Researcher: The target is the uncharacterized Saccharomyces cerevisiae protein YOR238W: MDEKVELILVPCHSIWKSSSHPSDNSVNLGQLPEYWHLAPFQYEGNDHLAFIKHGLTAIKLLLQRFDTATVIFSGSQTKKEAGAISEAQSYYFLFEKLIRYVMSNDNIDVPNFDNELRLLLKEVKNLLSSQNVNVDELFYGGSITTEEFSLDSFDNLIYSIYRFEEVNKKFPQKITIIGFAFKMPRFISCHAKAIDYPQSNITYIGIDPKPANYNQTQLSKYYDDLVQMEDKNALSLFSSDWYATKDRLLTKKRSRNPFNRTAPYAQNIFCKENGKRIEGIEDDEEYFETKIKCKMPWSSPRQ

The starting binder is a nanobody: QLQLVESGGGLVQAGGSLRLSCTASGSDYAMGWFRQGPGKEREFVATISWSGGSTYYADSVKGRFTISRDNAKNTLYLQMNSLKSEDTAVYYCAAGEWYSDLSYDYWGKGTRVTVSS

Folding the sequences together gives this model.
């Protein structure tokens, strides 16, 4: 009946600690920063709430497009202190718990969720109820899955495309990425172009972190710093290393792989025959022109 | 490879003060302090932006602890006042590039703080 044509991609940014228990009688739904393995820069903006907004937005879109979309959470086993659990698998566990919580409770006012997240959770609950959704079918029926080998944002895109093909037996005809708004240029202007994915077929929904109790001056400073640091630490690097095969980006990628995972996508042009990554692409424009442009399964036909 | 070296830990009576230092072998990192108490998971204490312009604190230490940095010396500080027995922990300095797709790259070995009653 239905043909899966849309990839709804959620790049993951941390690992949820499913075993953390509140000292009070509340439930761990990811609402506190201590329920996550956060980096120092992820506290100021309450990034953990943005992670939940990303995943709930993806589930909301899936409920509106159930017959044609697949949600993929994307992220590897990136944190030694968390053990052999991937970012993607931890998101999958959290969102299953959260959706079952919403379906089992009339009062869904979760402490420490901000107003935007509370409204989003209510929207998702209303969709689940009005469509009489079977939660087992939603999570176990193939509409939501994980990609667990990505070590950076380039991997999030290319590996999720191959994961989509692995589960649906076809490449996605359109992609919706749900992530941080400040990261949109690296996904759209760098990654999608670098793999020749048609610009008309990819959409980005951005939801940024939000510091609590900041006045307008503090907010402006925070978001200016975000953009400046995104440019310095990611966008400018990807602009000169399209496939993350060199120096700074390659070193960062290797440091995110403490459990030595190797992606299983044998048809991925960016892997060698033994499954190892291609490294040291000297001329990215030449590589694109000779290996990628108009040659990917998702490329536009030559005209 | 970034090296992080903590110092300033020790034994102090409740209500006292300590100042922790963390010297980095490089710059341009978001940095913060974490701690791990006996039998507990490692928890966030405080973070400061790479420019030094913005700080964030865990609720349990807000008003008592002050994070600061001196980028000329590549040094991060944690001023701990009004110490409580609950503050007894190994304190770790941590660093990562801000929004570079890395979560944490670098950790120090930690410095022990013991608060006696």
């Amino acid at each position: 009946m239905d043909e899966k044509v849309e990839l709804i991609l959620v790049p993951c940014h941390s690992i949820w600690k499913s075993s953390s228990h509140p000292s009070d009688n509340s439930v761990n739904l990811g609402q506190l920063p201590e329920y996550w393995h956060l980096a120092p820069f992820q506290y100021e903006g309450n990034d953990h709430l943005a992670f939940i907004k990303h995943g709930l937005t993806a589930i909301k879109l899936l409920l509106q497009r159930f017959d044609t979309a697949t949600v993929i959470f994307s992220g590897s086993q990136t944190k030694k202190e968390a053990g052999a659990i991937s970012e993607a698998q931890s998101y999958y566990f959290l969102f299953e718990k959260l959706i079952r919580y919403v379906m089992s409770n009339d009062n869904i006012d979760v402490p420490n969720f901000d107003n935007e997240l509370r409204l989003l959770l209510k929207e998702v609950k209303n969709l689940l109820s009005s469509q009489n959704v079977n939660v087992d079918e939603l999570f176990y029926g193939g509409s939501i899955t994980t990609e667990e080998f990505s070590l950076d944002s380039f991997d999030n895109l290319i590996y999720s495309i191959y994961r989509f093909e692995e589960v649906n037996k076809k490449f996605p005809q359109k992609i919706t990425i749900i992530g941080f708004a400040f990261k949109m240029p690296r996904f759209i202007s760098c990654h999608a172009k670098a793999i020749d994915y048609p610009q008309s077929n990819i959409t980005y929904i951005g939801i940024d972190p939000k510091p609590a109790n900041y006045n307008q001056t503090q907010l402006s400073k925070y978001y200016d710093d975000l953009v400046q640091m995104e440019d310095k630490n990611a966008l400018s690097l990807f602009s000169s290393d399209w496939y993350a095969t060199k120096d700074r980006l390659l070193t960062k990628k290797r440091s995110r792989n403490p459990f030595n995972r190797t992606a299983p996508y044998a048809q991925n042009i960016f892997c060698k025959e033994n499954g190892k990554r291609i490294e040291g692409i000297e001329d990215d424009e030449e590589y694109f022109e000779t290996k990628i442009k108009c040659k990917m399964p998702w490329s536009s036909p030559r005209q | 490879q970034l090296q992080l070296v903590e110092s300033g830990g020790g034994l102090v009576q409740a209500g006292g003060s300590l100042r922790l230092s963390c010297t980095a072998s490089g710059s341009d990192y978001a940095m913060g302090w974490f701690r791990q108490g006996p039998g507990k998971e490692r928890e966030f204490v405080a973070t400061i932006s790479w420019s030094g312009g913005s700080t964030y604190y865990a609720d349990s230490v807000k008003g008592r602890f002050t994070i600061s940095r001196d980028n000329a010396k590549n040094t991060l500080y944690l001023q701990m006042n009004s110490l409580k027995s609950e503050d007894t922990a190994v304190y770790y300095c941590a660093a990562g590039e801000w929004y570079s797709d890395l979560s944490y790259d670098y950790w120090g070995k930690g410095t022990r703080v013991t608060v006696s009653s």

How do they meet?

Modeller: Every structure and effect here is predicted, and none comes from a binding measurement. Numbering is sequential along each chain, not an antibody scheme.

The binder's framework rests against target P40 and Y43, near target E44. In the binder's long third loop, W98 and Y99 cover a hydrophobic patch of target F41, F182, L226 and M229. Binder E97 forms salt bridges with target R248 and K252, and binder D101 with target K183 and R186. Each design is compared with the template, the best so far.

Researcher: What does S27F/Y29S/T47S do?

Modeller: Binder S27 and Y29 have no lasting target contact, while T47 touches target P40 and Y43 and hydrogen-bonds to the proline's backbone. Predicted affinity stays about level, so the template stands. Positions 27 and 29 remain off the interface, and S47 still meets target P40, which may be enough.

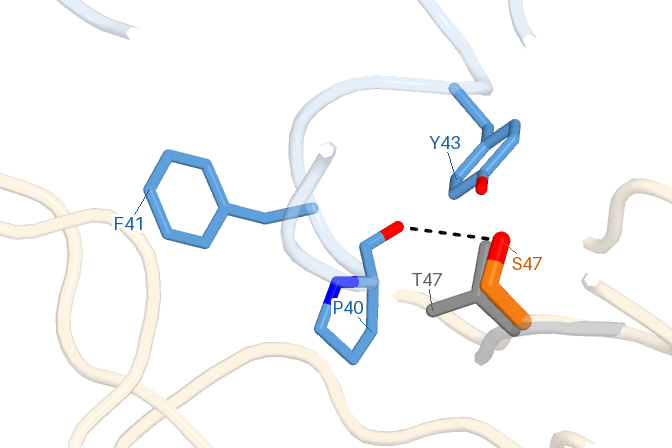
T47S near target P40, F41 and Y43, with the old side chain gray, the new one orange and target residues blue. Here and below, any dashes link polar atoms that lie close in one sampled model; a bond that most other predictions lack is treated as absent in the text.

Researcher: And T47S/L102F?

Modeller: The same threonine changes, along with binder L102, which lies against target K252 and R256. This comes out slightly ahead in the prediction and becomes the template. S47 only grazes target P40 and Y43, while F102 adds target D152 and L249. The ring's broader reach may help, though neither replacement is isolated.

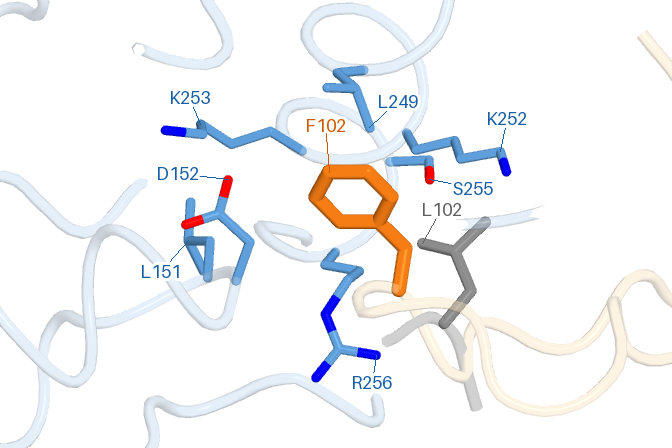
L102F among target D152, L249, K252 and R256.

Researcher: What about F102M?

Modeller: The ring spans target D152, L249, K252 and R256. Replacing it makes little predicted difference, and F102 stays. Methionine keeps target R256 and finds target T78 and S255, so a flexible chain apparently trades one set of neighbours for another.

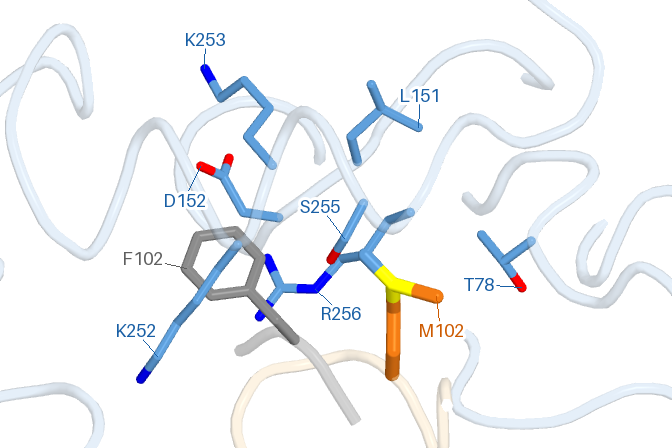
F102M near target T78, S255 and R256.

Researcher: How does E97Q/F102L fare?

Modeller: Binder E97 pairs with target R248 and K252, and F102 also leans on that lysine. Predicted affinity falls sharply. The model cannot place the binder reliably, so there are no new contacts to interpret. Losing the charge facing two basic residues is a plausible cause, but both replacements could contribute.

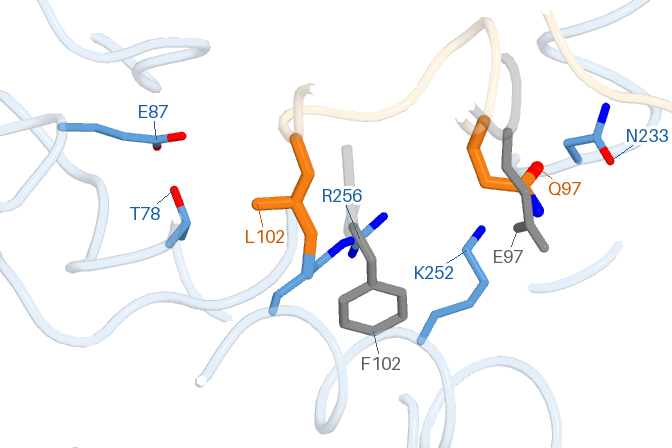
E97Q/F102L near target K252 and R256, with the old binder laid onto the new pose.

Researcher: And S27D/F102L?

Modeller: Binder S27 is off the interface, and F102 lies by target D152, L249, K252 and R256. The prediction is essentially unchanged, and the template stays. D27 finds no partner, while L102 meets target T78, L151 and R256. Binder Y99 loses some packing and D28 gains some, perhaps balancing out.

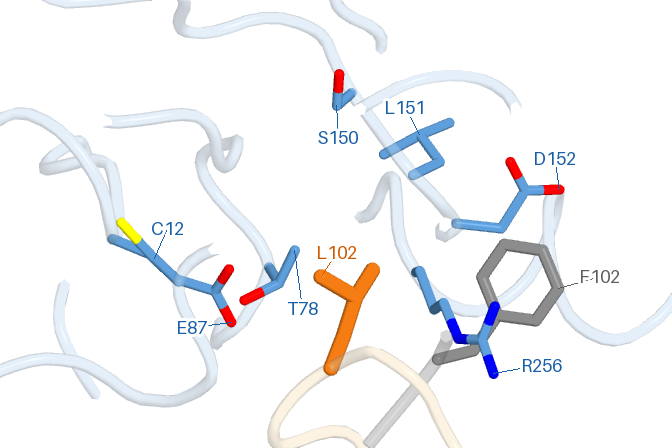
F102L near target T78, L151 and R256, with the old binder laid onto the new pose.

Researcher: What happens with A95R/F102L?

Modeller: Binder A95 just brushes target P40, and F102 starts as before. The design is less likely to bind, by the model. R95 gains no stable contact, and L102 retains only target K252 and R256. A long, charged side chain may fit poorly at the loop's base, but the contacts don't establish that.

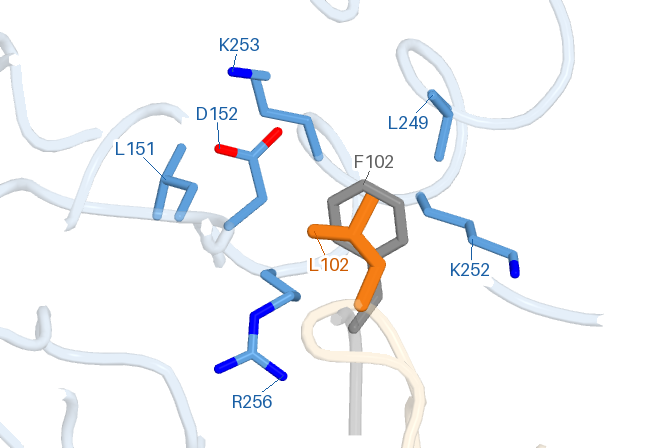
F102L among target D152, L249, K252 and R256.

Researcher: And with G96T/F102L?

Modeller: The same ring goes, together with binder G96, which scarcely reaches target P40 and F41. Predicted affinity rises slightly, giving a template with S47, T96 and L102. T96 rests against target A39 and F41, and L102 against target D152. Threonine may fill space that glycine leaves empty, although it is not changed alone.

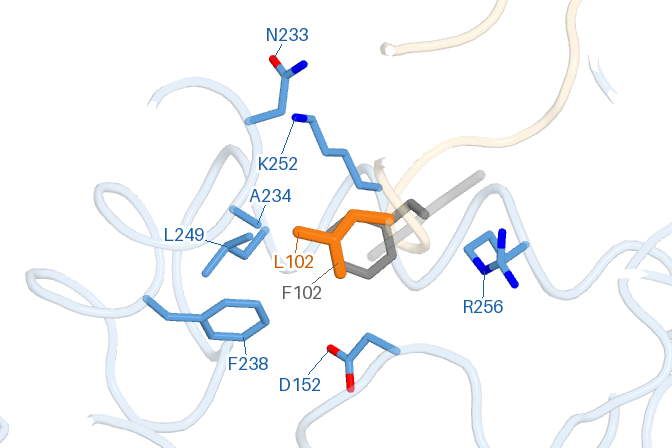
F102L near target D152, L249 and R256.

Researcher: What does A30T/T96G do?

Modeller: Binder A30 touches target F41, and T96 touches target A39 and F41. The pair is predicted to weaken binding. T30 adds target P40, but G96 makes only glancing contact, and binder S47 loses the hydrogen bond it makes to that proline's backbone in the template. Crowding at 30 and a gap at 96 could both matter.

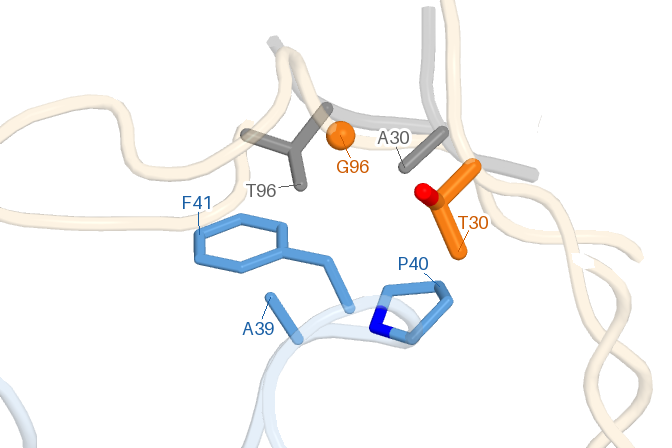
A30T/T96G beside target A39, P40 and F41.

Researcher: How about S47Y/T96G?

Modeller: Binder S47 hydrogen-bonds to target P40, while T96 covers target A39 and F41. This design comes out behind in the prediction. Y47 reaches target P40, F41 and E44, hydrogen-bonding to the glutamate, but the pose shifts and binder positions 30 and 96 both lose target F41. Those losses may outweigh the gain.

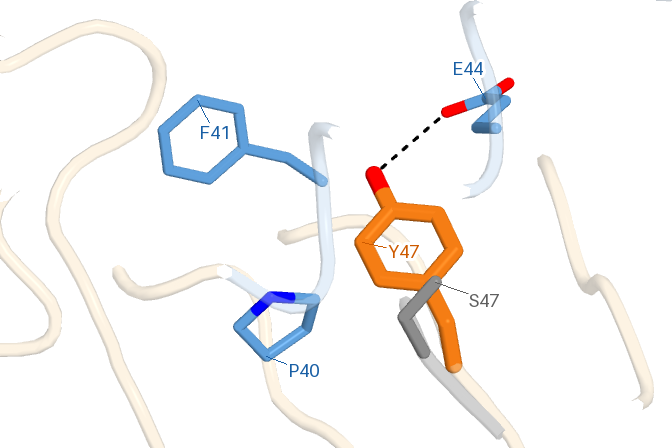
S47Y beside target P40, F41 and E44.

Researcher: And T96G/Y104E?

Modeller: Binder T96 starts as before, and Y104 lies against target S255 in this template. Predicted affinity holds about steady, and neither replacement is kept. G96 skims target P40 and F41, and E104 skims target S255 and R256. The aromatic ring at 104 seems dispensable.

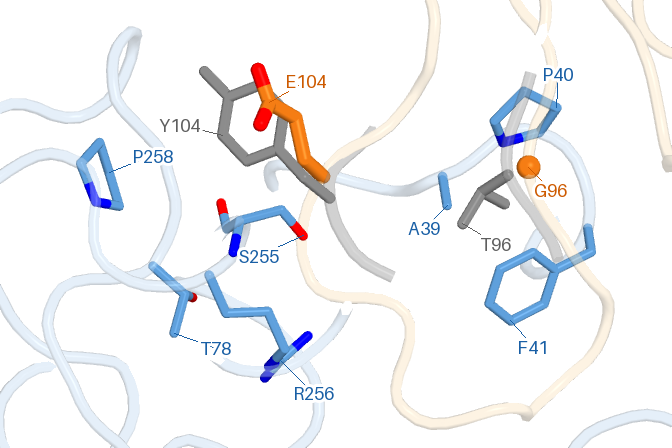
T96G/Y104E with target P40, F41, S255 and R256.

Researcher: What about S54Q/T96G?

Modeller: Binder S54 hardly reaches target E44, and T96 sits on target A39 and F41. The model rates this about even with the template, which stays. Q54 meets target Y214, while contact fades at 96 and binder S47 leaves target P40. Gains and losses may cancel.

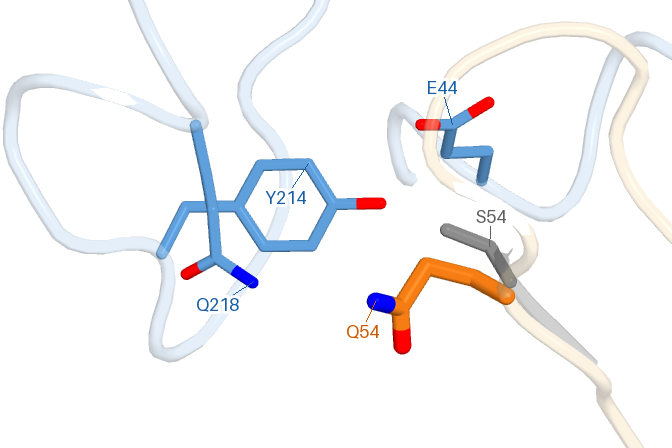
S54Q near target E44, Y214 and Q218, with the old binder laid onto the new pose.

Researcher: And A30V/T96G?

Modeller: Both old residues touch target F41. Predicted affinity falls. V30 contacts target P40 and F41, G96 only grazes them, and binder S47 again loses its hydrogen bond. Since T96G also appears in designs that hold level, this suggests, without isolating it, that a branched side chain fits poorly at 30.

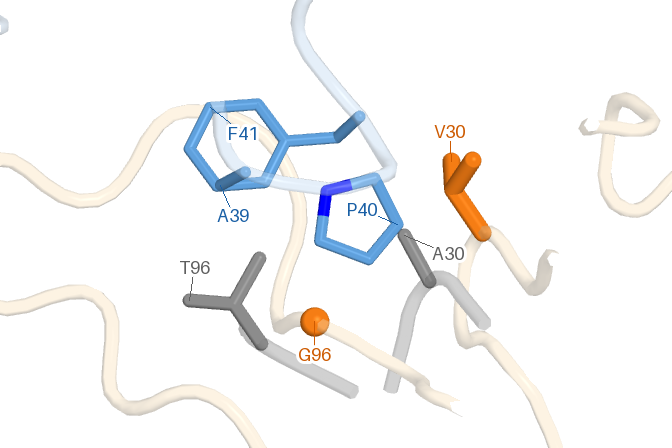
A30V/T96G beside target A39, P40 and F41.

Researcher: What does S47Y/S54R/W98P do?

Modeller: Binder S47 bonds to target P40, S54 brushes target E44, and W98 lies on target F41 and M229. The combination is predicted to strengthen binding and becomes the template. Y47 covers target P40, F41 and E44. R54 forms salt bridges with target E44 and D225 and lies along target Y222. P98 keeps the tryptophan's partners, and its backbone hydrogen-bonds to target N233.

Arginine plausibly suits the two acids, and proline may stiffen the loop, but the credit cannot be divided. Y47 also appears in a design that falls behind, so its value may depend on its company.

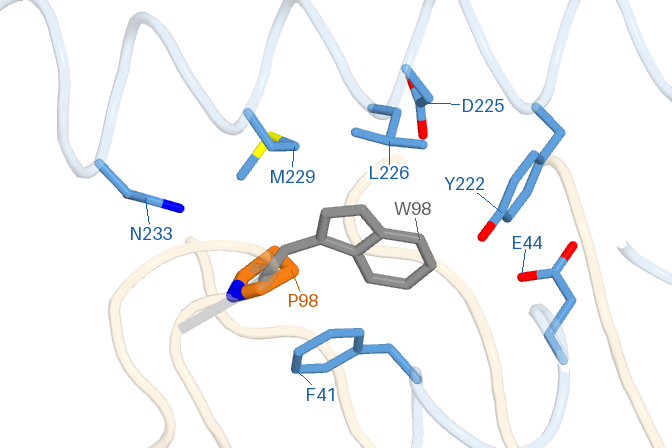
W98P among target F41, M229 and N233.

Researcher: And E97W/D101Q/Y104W?

Modeller: Binder E97 pairs with target R248 and K252. D101 pairs with target R186 and bonds to the backbone of target S153, while Y104 touches target L38 and A39. By the model, this design is far less likely to bind. No dependable pose emerges. Removing two acids from a basic surface is a likely reason, though the added bulk could also hurt.

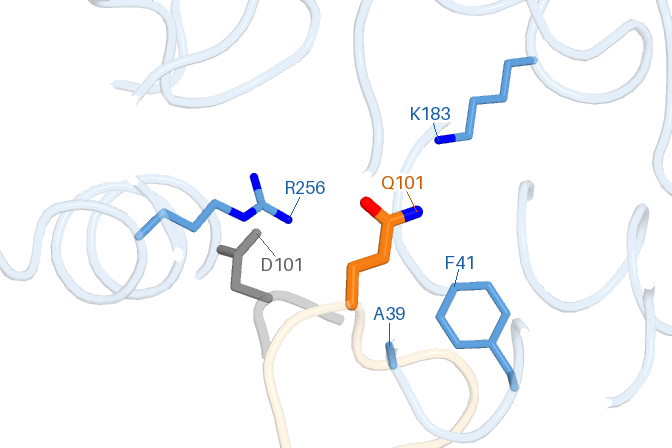
D101Q near target K183 and R256, with the old binder laid onto the new pose.

Researcher: How about L102T/Y104L?

Modeller: Binder L102 now only grazes target R256, and Y104 rests on target L38 and A39. The design comes out slightly ahead in the prediction, and both replacements are kept. T102 hydrogen-bonds to target R256 through both backbone and side chain, and L104 meets target S255. A small polar residue may suit that arginine, though the two effects are not separated.

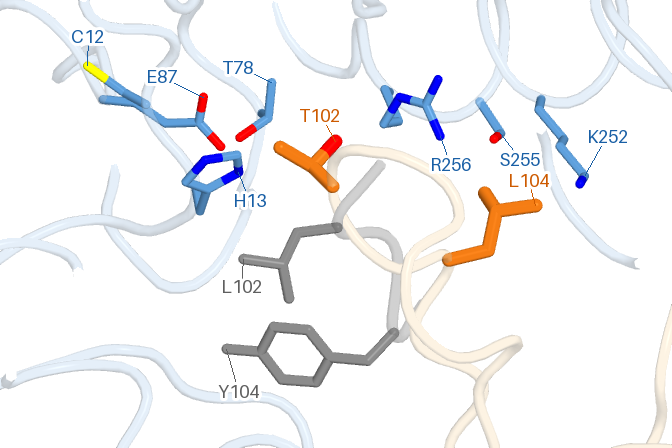
L102T/Y104L near target K252, S255 and R256.

Researcher: Which design is best overall?

Modeller: That one, which is T47Y/S54R/G96T/W98P/L102T/Y104L relative to the start. Its predicted affinity is far higher, with moderate confidence in the interface. Its sequence is: QLQLVESGGGLVQAGGSLRLSCTASGSDYAMGWFRQGPGKEREFVAYISWSGGRTYYADSVKGRFTISRDNAKNTLYLQMNSLKSEDTAVYYCAATEPYSDTSLDYWGKGTRVTVSS

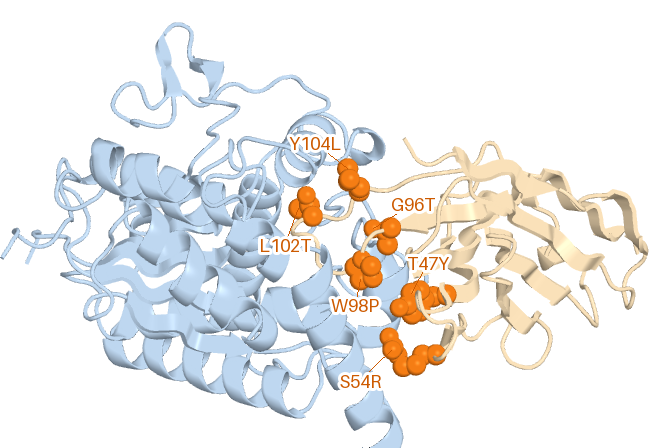
The final complex, with the target pale blue, the binder pale orange and side chains that differ from the start as orange spheres.

Researcher: What does this target want from a binder?

Modeller: The predictions favor matching charges around a hydrophobic centre. That means acids at binder 97 and 101, the first facing target R248 and K252, the second target R186 and R256. The best design also places arginine at 54, between target E44 and D225.

Target F41 is surrounded by binder Y47, T96, P98 and Y99, so position 98 need not be aromatic. Framework aromatics cover target Y43, although they and Y99 are never varied. Binder 102 and 104 tolerate several side chains, with threonine and leucine slightly favored together.

The predictions argue most strongly against designs that give up E97, and also against those with branched residues at 30 or arginine at 95, though each warning rests on combined replacements.